Nanobody replacements against a Xanthomonadaceae DNA-binding protein

The target, a DNA-binding protein from Xanthomonadaceae: MQQPAPGLDLNRKVRAAFIAQGTTLKGWCRDNDIRFSNARECLIGSRNGPKSQALRARIIKASGMRAAA

The starting nanobody binder, numbered sequentially rather than by an antibody scheme: EVQLVESGGGLVRAGGSLRLSCAASLRTSTYEIYAEGWFRQDPGKEREFVAAIIWPEGDKSYPDSVKGRFTISKDNARNAVYLQMNNLKPEDTAVYYCAVVVESTHDSRLKLYWGQGTQVTVSS

Backbone model:
């Protein structure tokens, strides 16, 4: 099992996954009381502390992409 | 520009099966495909997500309403996306649209395209 590495590529894939399901990362963030800028920074990896890692995993799972096992 | 053509819809009795196909036509621009999927829409309602493949890993996603009954797949040789629908129920009656998410080389935006749809009718 591979967990996706943070970066610009992950950010694009996650955004595409939400769009493919009829929503957006921004819309998901609003519905979950998450700042969109924090979500983007977690996905890109510019924030990578323990809370950012947990948020990244939560976003990936919500997008329908493979999550870590 | 991406053009999508769905086929395989029709009338089927409850409990039956159908396989929908989606042919994608990519023209002159190079597009990178990030996701492919299916939506459906009843008259007077919003389109509902049905299935997606997220690339390049090919992870598949389905809502609970169809999980275990519907399967999305890709045939790379034919460049076609399929939706296998088993154990169909009257509530699956809808117009089904295939969809793709691509990045345009012009503005680097992710954009969702879908076709004109194919009718699926499930009778009791």
């Amino acid at each position: 099992m591979q967990q996706p590495a943070p970066g610009l590529d992950l950010n694009r894939k996650v955004r595409a996954a939400f769009i493919a399901q009829g929503t957006t990362l921004k819309g998901w963030c609003r519905d979950n009381d998450i700042r969109f800028s924090n979500a983007r920074e977690c996905l890109i990896g510019s924030r990578n502390g323990p809370k950012s890692q947990a948020l990244r995993a939560r976003i990936i799972k919500a997008s329908g992409m493979r999550a870590a096992a | 520009e991406v053009q999508l053509v769905e086929s395989g819809g029709g009338l089927v009795r409850a409990g039956g099966s159908l396989r929908l196909s989606c042919a994608a036509s990519l023209r002159t621009s190079t597009y990178e495909i990030y996701a492919e999927g299916w939506f459906r829409q009843d008259p007077g309602k919003e389109r509902e997500f049905v299935a997606a493949i997220i690339w390049p890993e090919g992870d598949k996603s389905y809502p609970d309403s169809v999980k275990g009954r519907f399967t999305i797949s890709k045939d790379n040789a034919r460049n076609a996306v399929y939706l296998q629908m088993n154990n169909l129920k009257p509530e699956d009656t809808a117009v089904y649209y295939c969809a793709v998410v691509v990045e345009s080389t012009h503005d680097s935006r992710l954009k969702l395209y879908w076709g004109q749809g194919t009718q699926v009718t499930v009778s009791s």

All structures and binding outcomes here come from computation, not from measurement.

1. How would lysine in place of Ala52 and alanine in place of Leu110 change the binder's engagement with the target? Prediction: They weaken it, so the starting design remains the current lead. Binder Ala52, in CDR2, only grazes target Ala20, while Leu110, in CDR3, rests against target Arg15, Ala16 and Ile19. The variant has no reliable pose, and either replacement could be responsible.

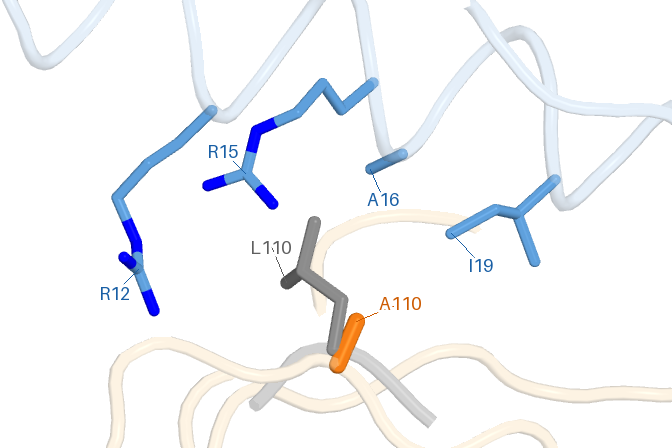
Alanine in place of Leu110, overlaid on the earlier pose by target Arg12, Arg15, Ala16 and Ile19 (old side chain gray, new orange, target blue). Only one of the repeated predictions is pictured each time, with dashes for its possible hydrogen bonds; the text counts only contacts that most of the models share.

2. Could alanine in place of Leu110 and arginine in place of Leu112 boost the binder's affinity? Prediction: No, they likely reduce binding. Both leucines touch target Ile19 in the current lead. The variant cannot be placed with confidence, but stripping nonpolar cover from that isoleucine is a plausible cost.

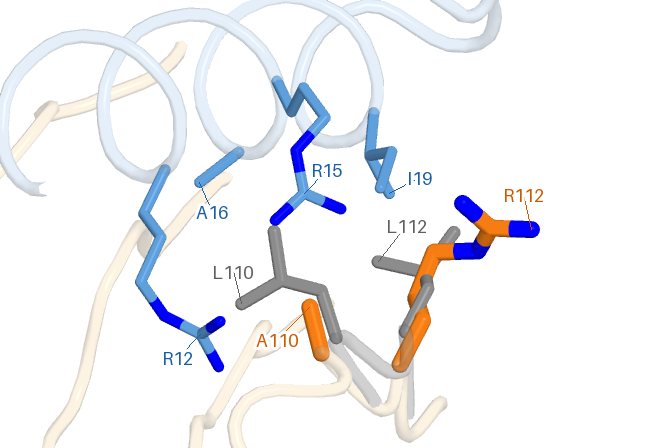
Alanine in place of Leu110 and arginine in place of Leu112, overlaid on the earlier pose near target Ile19.

3. Assume the binder has leucine in place of Val101 and arginine in place of Leu110. Does binding drop? Prediction: Yes, it drops. Binder Val101, in CDR3, sits on a nonpolar helical patch formed by target Ala16, Ile19 and Ala20. Extra bulk or nearby charge may fit poorly, though no dependable pose shows which.

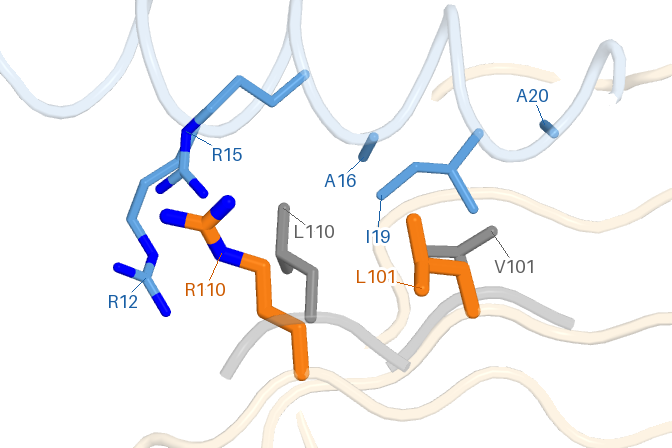
Leucine in place of Val101 and arginine in place of Leu110, overlaid on the earlier pose near target Arg15, Ala16, Ile19 and Ala20.

4. Does glutamine in place of binder Leu110 cost us anything in binding? Prediction: Yes, binding weakens. The pose is uncertain, but this trial isolates the position. A polar amide probably suits target Ala16, Ile19 and the carbon stretch of Arg15 less well than leucine does.

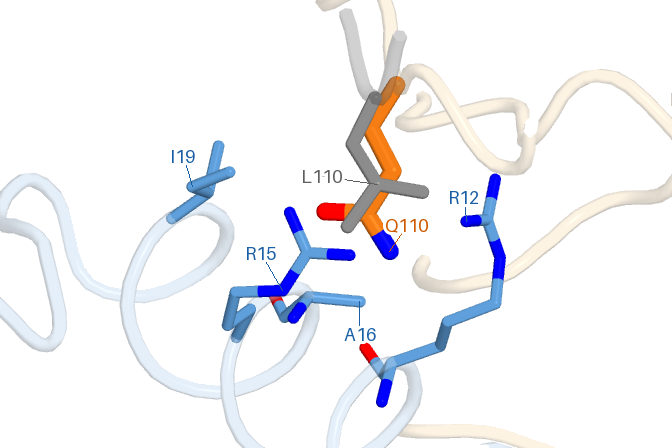
Glutamine in place of Leu110, overlaid on the earlier pose near target Arg15, Ala16 and Ile19.

5. How would proline in place of binder Ile54 change engagement? Prediction: It weakens engagement. This CDR2 isoleucine lies against target Ala17 and Met65. Proline may give up that hydrophobic contact or bend the loop, but the variant yields no trustworthy pose.

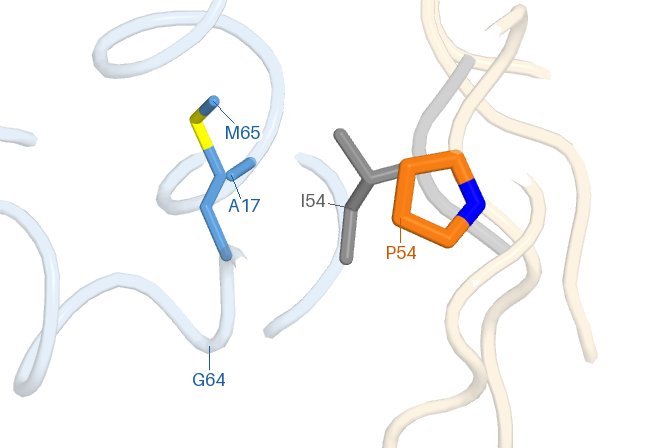
Proline in place of Ile54, overlaid on the earlier pose near target Ala17, Gly64 and Met65.

6. Could glutamates in place of binder Ile54 and Pro56 boost affinity? Prediction: No, they likely reduce binding. Binder Pro56 touches target Lys13, which an acid could attract, but position 54 faces nonpolar target Ala17 and Met65. Burying charge there may be costly, although the pose is unresolved and the two effects cannot be separated.

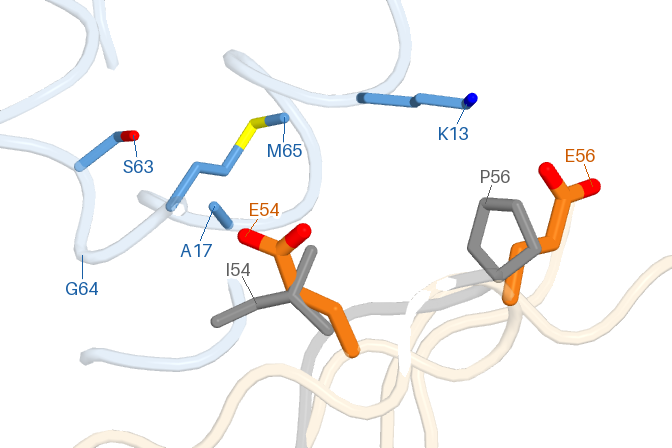
Glutamates in place of Ile54 and Pro56, overlaid on the earlier pose near target Lys13, Ala17 and Met65.

7. Assume the binder has glutamate in place of Asp59 and tryptophan in place of Val101. Does binding drop? Prediction: Yes, it drops. Binder Asp59, in CDR2, hydrogen-bonds to the backbone of target Arg66, and binder Val101 meets the target helix. With no reliable pose, a disturbed bond and crowding by tryptophan are both possible.

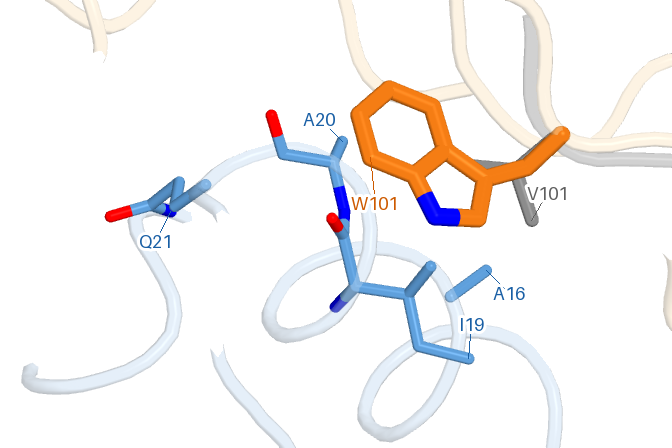
Tryptophan in place of Val101, overlaid on the earlier pose near target Ala16, Ile19, Ala20 and Gln21.

8. Does serine in place of binder Glu103 cost us any binding? Prediction: No, it gains binding and becomes the current lead. The CDR3 glutamate forms a salt bridge with target Arg12, which serine hardly reaches. The contacts do not explain why giving up that bridge helps.

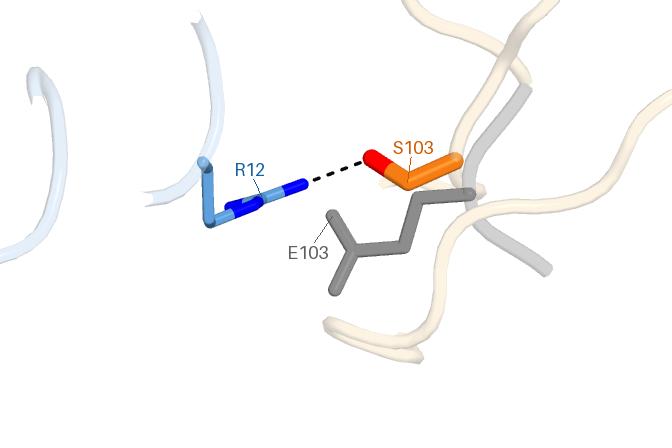
Serine in place of Glu103, beside target Arg12.

9. How would leucine in place of binder Tyr34 change engagement? Prediction: It strengthens engagement and is carried forward. The CDR1 tyrosine hydrogen-bonds to target Arg12 and lies against Arg12, Lys13 and Ala16. Leucine keeps only the packing with target Arg12 and Ala16. Elsewhere, binder Glu32 gains a salt bridge to target Arg12, binder Ala52 and Ser61 meet target Ala20 and Gln21 respectively, and binder Leu110 leaves target Ile19. The smaller side chain may let the surfaces settle together differently.

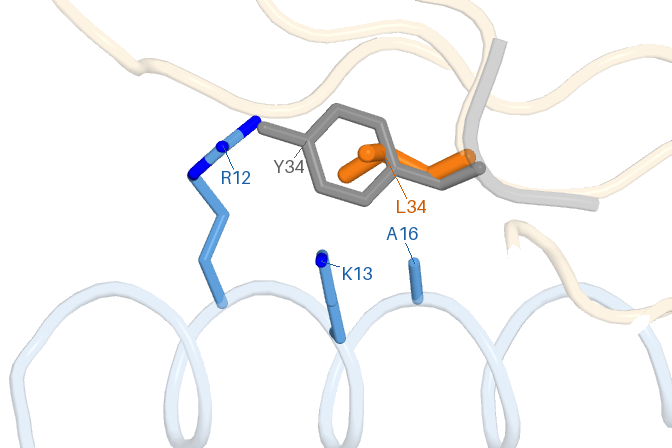
Leucine in place of Tyr34, beside target Arg12, Lys13 and Ala16.

10. Could methionine in place of binder Leu34 boost affinity? Prediction: No, binding likely stays about level, and leucine is kept. Methionine retains target Arg12 and Ala16 and adds Lys13, while binder Ser61 loses its packing against target Gln21. Either nonpolar chain seems to fit.

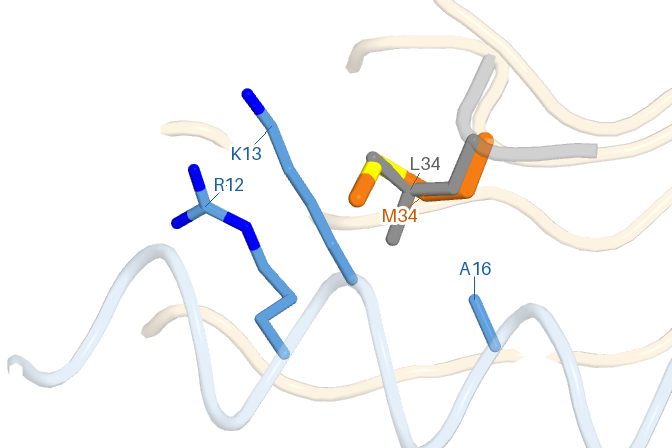
Methionine in place of Leu34, beside target Arg12, Lys13 and Ala16.

11. Assume threonine is introduced in place of binder Ser103. Does binding drop? Prediction: Yes, it drops. Both residues touch target Arg12, but binder Ala52 and Ser61 lose their packing against target Ala20 and Gln21. The added methyl group may nudge the binder out of position.

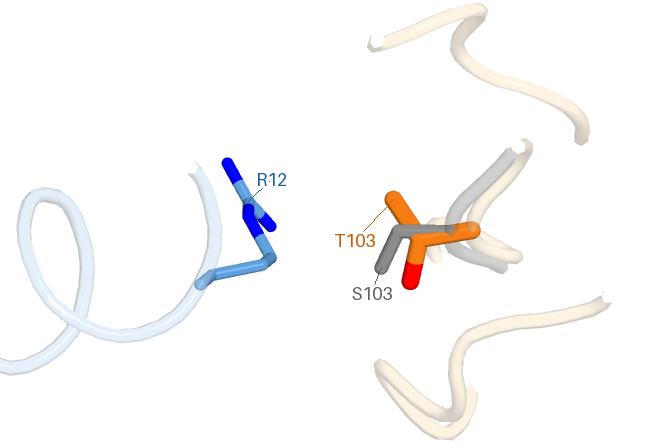
Threonine in place of Ser103, beside target Arg12.

12. Does alanine in place of binder Leu110, on its own, cost us anything? Prediction: Yes, much binding is lost. In the current lead, this leucine spans target Arg12, Arg15 and Ala16. No firm pose emerges, but alanine is presumably too short to cover that stretch of helix.

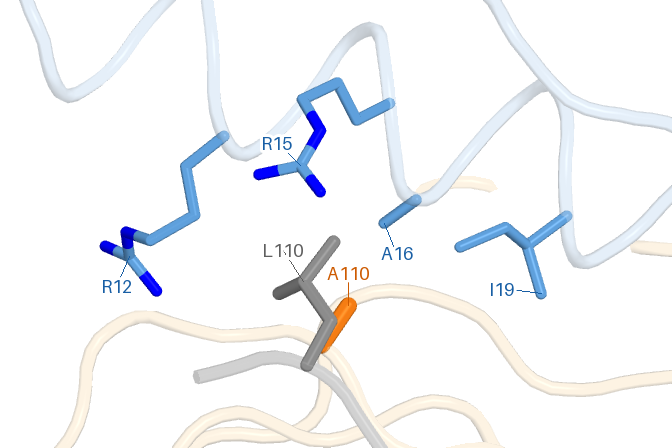
Alanine in place of Leu110, overlaid on the earlier pose near target Arg12, Arg15 and Ala16.

13. How would isoleucine in place of Leu34 and methionine in place of Ile54 change the binder's engagement? Prediction: They weaken it greatly. Binder Leu34 meets target Arg12 and Ala16, and binder Ile54 meets target Ala17 and Gly64. Both replacements stay hydrophobic, which suggests a problem of shape, but the pose is uncertain and neither can be singled out.

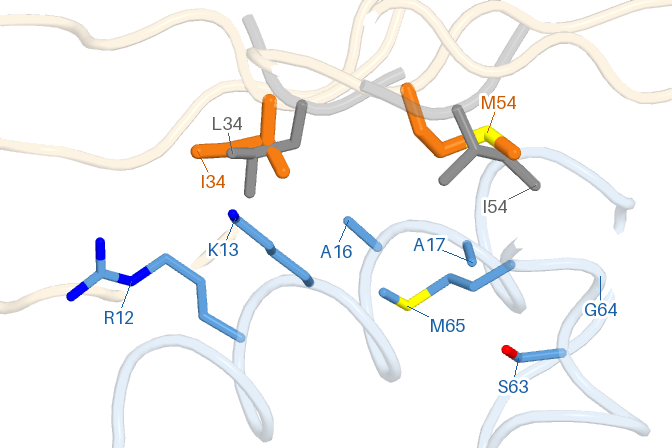
Isoleucine in place of Leu34 and methionine in place of Ile54, near target Arg12, Ala16, Ala17 and Gly64.

14. Could asparagine in place of binder Ser103 boost affinity? Prediction: No, it likely reduces binding. Asparagine still touches target Arg12, and binder Leu110 regains target Ile19, but binder Glu32 loses its salt bridge to that arginine. Since glutamate and threonine also trail serine, small size may be what matters here.

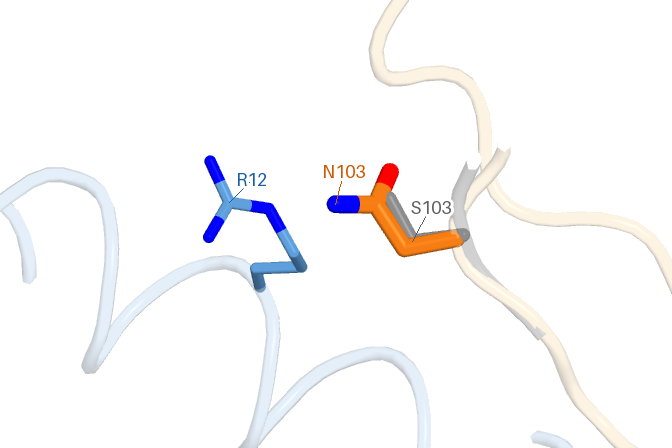
Asparagine in place of Ser103, beside target Arg12.

15. Assume the binder has asparagine in place of Asp59 and tryptophan in place of Leu110. Does binding drop? Prediction: Yes, it drops sharply. The aspartate now holds target Arg66 through a salt bridge as well as a backbone hydrogen bond. Asparagine removes the charge, and tryptophan may crowd target Arg12, Arg15 and Ala16. No reliable pose distinguishes these explanations.

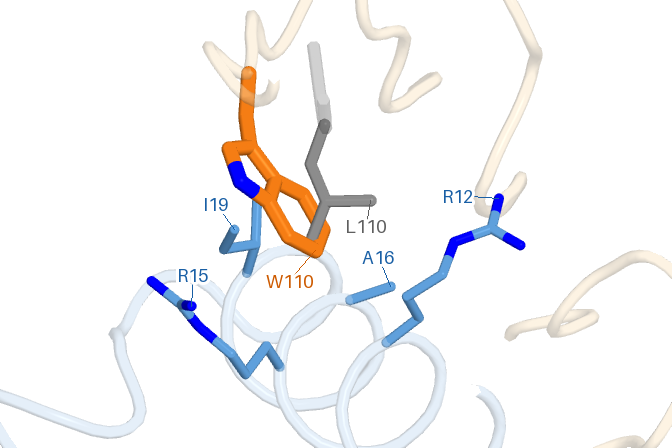
Tryptophan in place of Leu110, near target Arg12, Arg15, Ala16 and Ile19.

16. Do tyrosine in place of Asp59 and arginine in place of Ser61 cost the binder anything? Prediction: No, it gains binding, and both enter the current lead. Tyrosine trades aspartate's polar bonds for packing against target Met65 and Arg66. Arginine, also in CDR2, keeps serine's hydrogen bond to target Gln21 and reaches target Gly64. Broader coverage of the target loop may help, though neither replacement earns the credit alone.

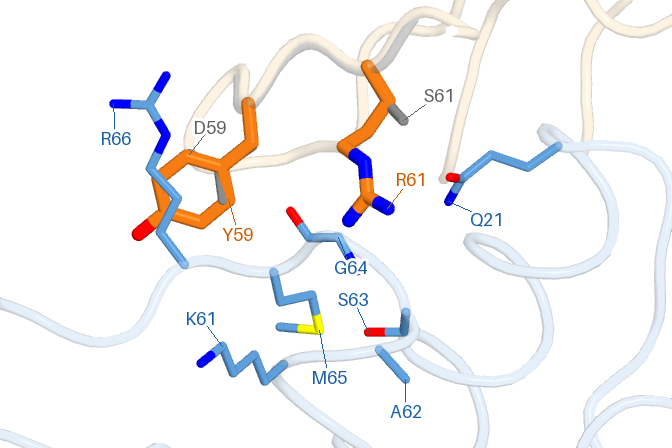
Tyrosine in place of Asp59 and arginine in place of Ser61, near target Gln21, Gly64, Met65 and Arg66.

17. How would isoleucine in place of binder Leu34, by itself, change engagement? Prediction: It weakens engagement greatly. Contact with target Ala16 persists, but the side chain shifts from target Arg12 to Lys13. Isoleucine branches closer to the backbone than leucine, methionine or tyrosine, which may spoil the fit, although the contacts hardly explain so large a loss.

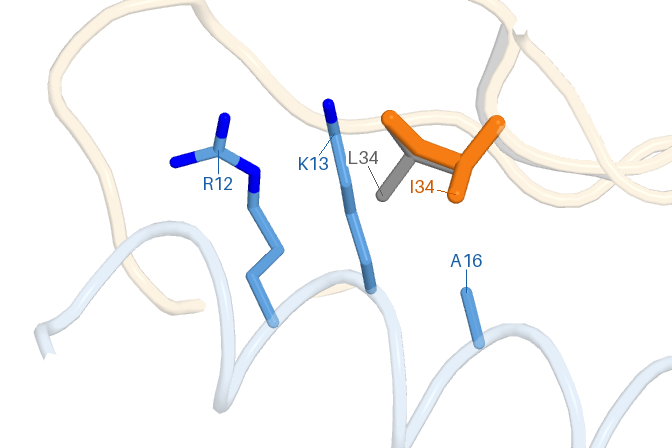
Isoleucine in place of Leu34, beside target Arg12, Lys13 and Ala16.

18. Could tyrosine in place of binder Leu110 boost affinity? Prediction: No, it likely reduces binding severely. Tyrosine keeps target Arg15 and reaches Ile19 but abandons Arg12 and Ala16. Binder Leu34 picks up target Lys13, while binder Ala52 leaves target Ala20. The ring may be too bulky to sit where leucine does.

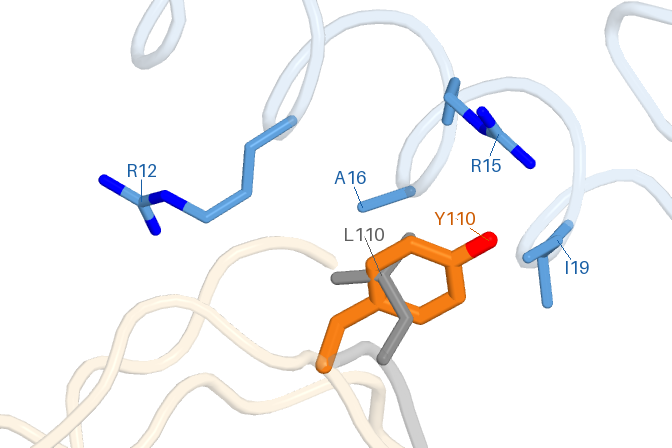
Tyrosine in place of Leu110, near target Arg12, Arg15, Ala16 and Ile19.

19. Assume the binder has tyrosine in place of Trp55 and leucine in place of Tyr59. Does binding drop? Prediction: No, it rises, and both are kept. The CDR2 tryptophan makes no consistent contact, and its replacement only brushes target Met65 and Arg66. Position 59 moves from those residues to target Gly64, while binder Arg61 leaves that glycine and hydrogen-bonds to the backbone of target Lys61. The pair may help the two loops fit together.

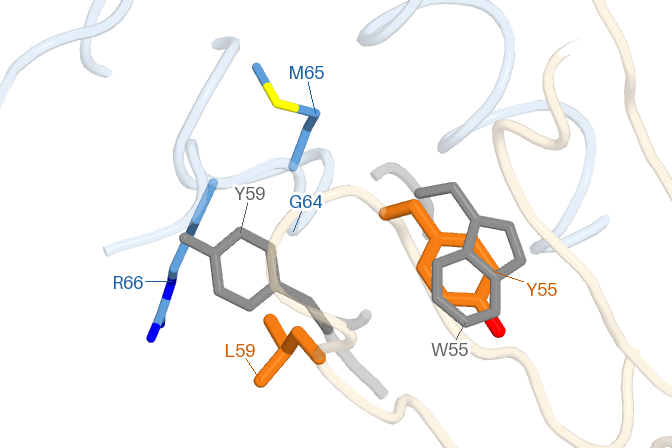
Tyrosine in place of Trp55 and leucine in place of Tyr59, near target Gly64, Met65 and Arg66.

The best design overall carries Leu34, Tyr55, Leu59, Arg61 and Ser103. It has a confidently modelled interface and is predicted to bind far better than the start.

Its sequence: EVQLVESGGGLVRAGGSLRLSCAASLRTSTYEILAEGWFRQDPGKEREFVAAIIYPEGLKRYPDSVKGRFTISKDNARNAVYLQMNNLKPEDTAVYYCAVVVSSTHDSRLKLYWGQGTQVTVSS

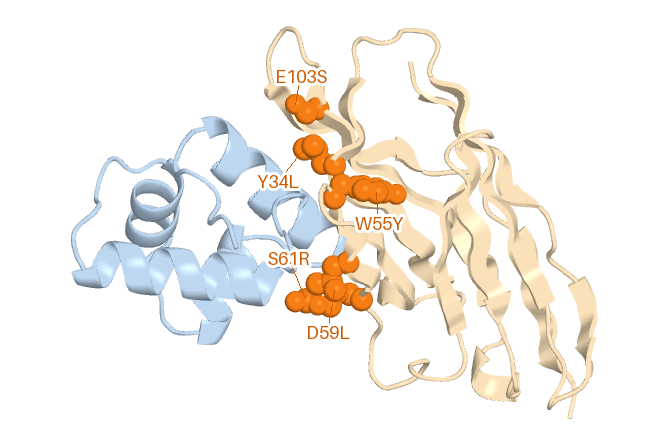
The whole final complex, with the target pale blue, the binder pale orange and the side chains that differ from the start as orange spheres.

What does this target want from a binder? The predictions favor closely fitted, medium-sized hydrophobic side chains along the target helix from Arg12 to Gln21, supplied by binder Leu34, Ile54, Val101, Leu110 and Leu112 and flanked by framework Phe39 and Phe49. The evidence is clearest for leucine at binder position 110 and leucine or methionine at 34, since 101 and 112 change only in paired trials. At 103 they favor a small serine, which ends up hydrogen-bonded to target Arg12.

Around the target's Gly64 to Arg66 loop, they favor a combination of uncharged packing at binder position 59, tyrosine at 55 and arginine at 61, which bonds to target Gln21 and the backbone of target Lys61 and Ala62. Binder Glu57 supplies the salt bridge to target Arg66 in the final model.

The predictions argue against tiny, polar or aromatic residues at binder position 110, isoleucine at 34, proline at 54 and larger side chains at 103. They also caution against preserving every salt bridge, because designs that give up binder Glu103 and Asp59 come out ahead.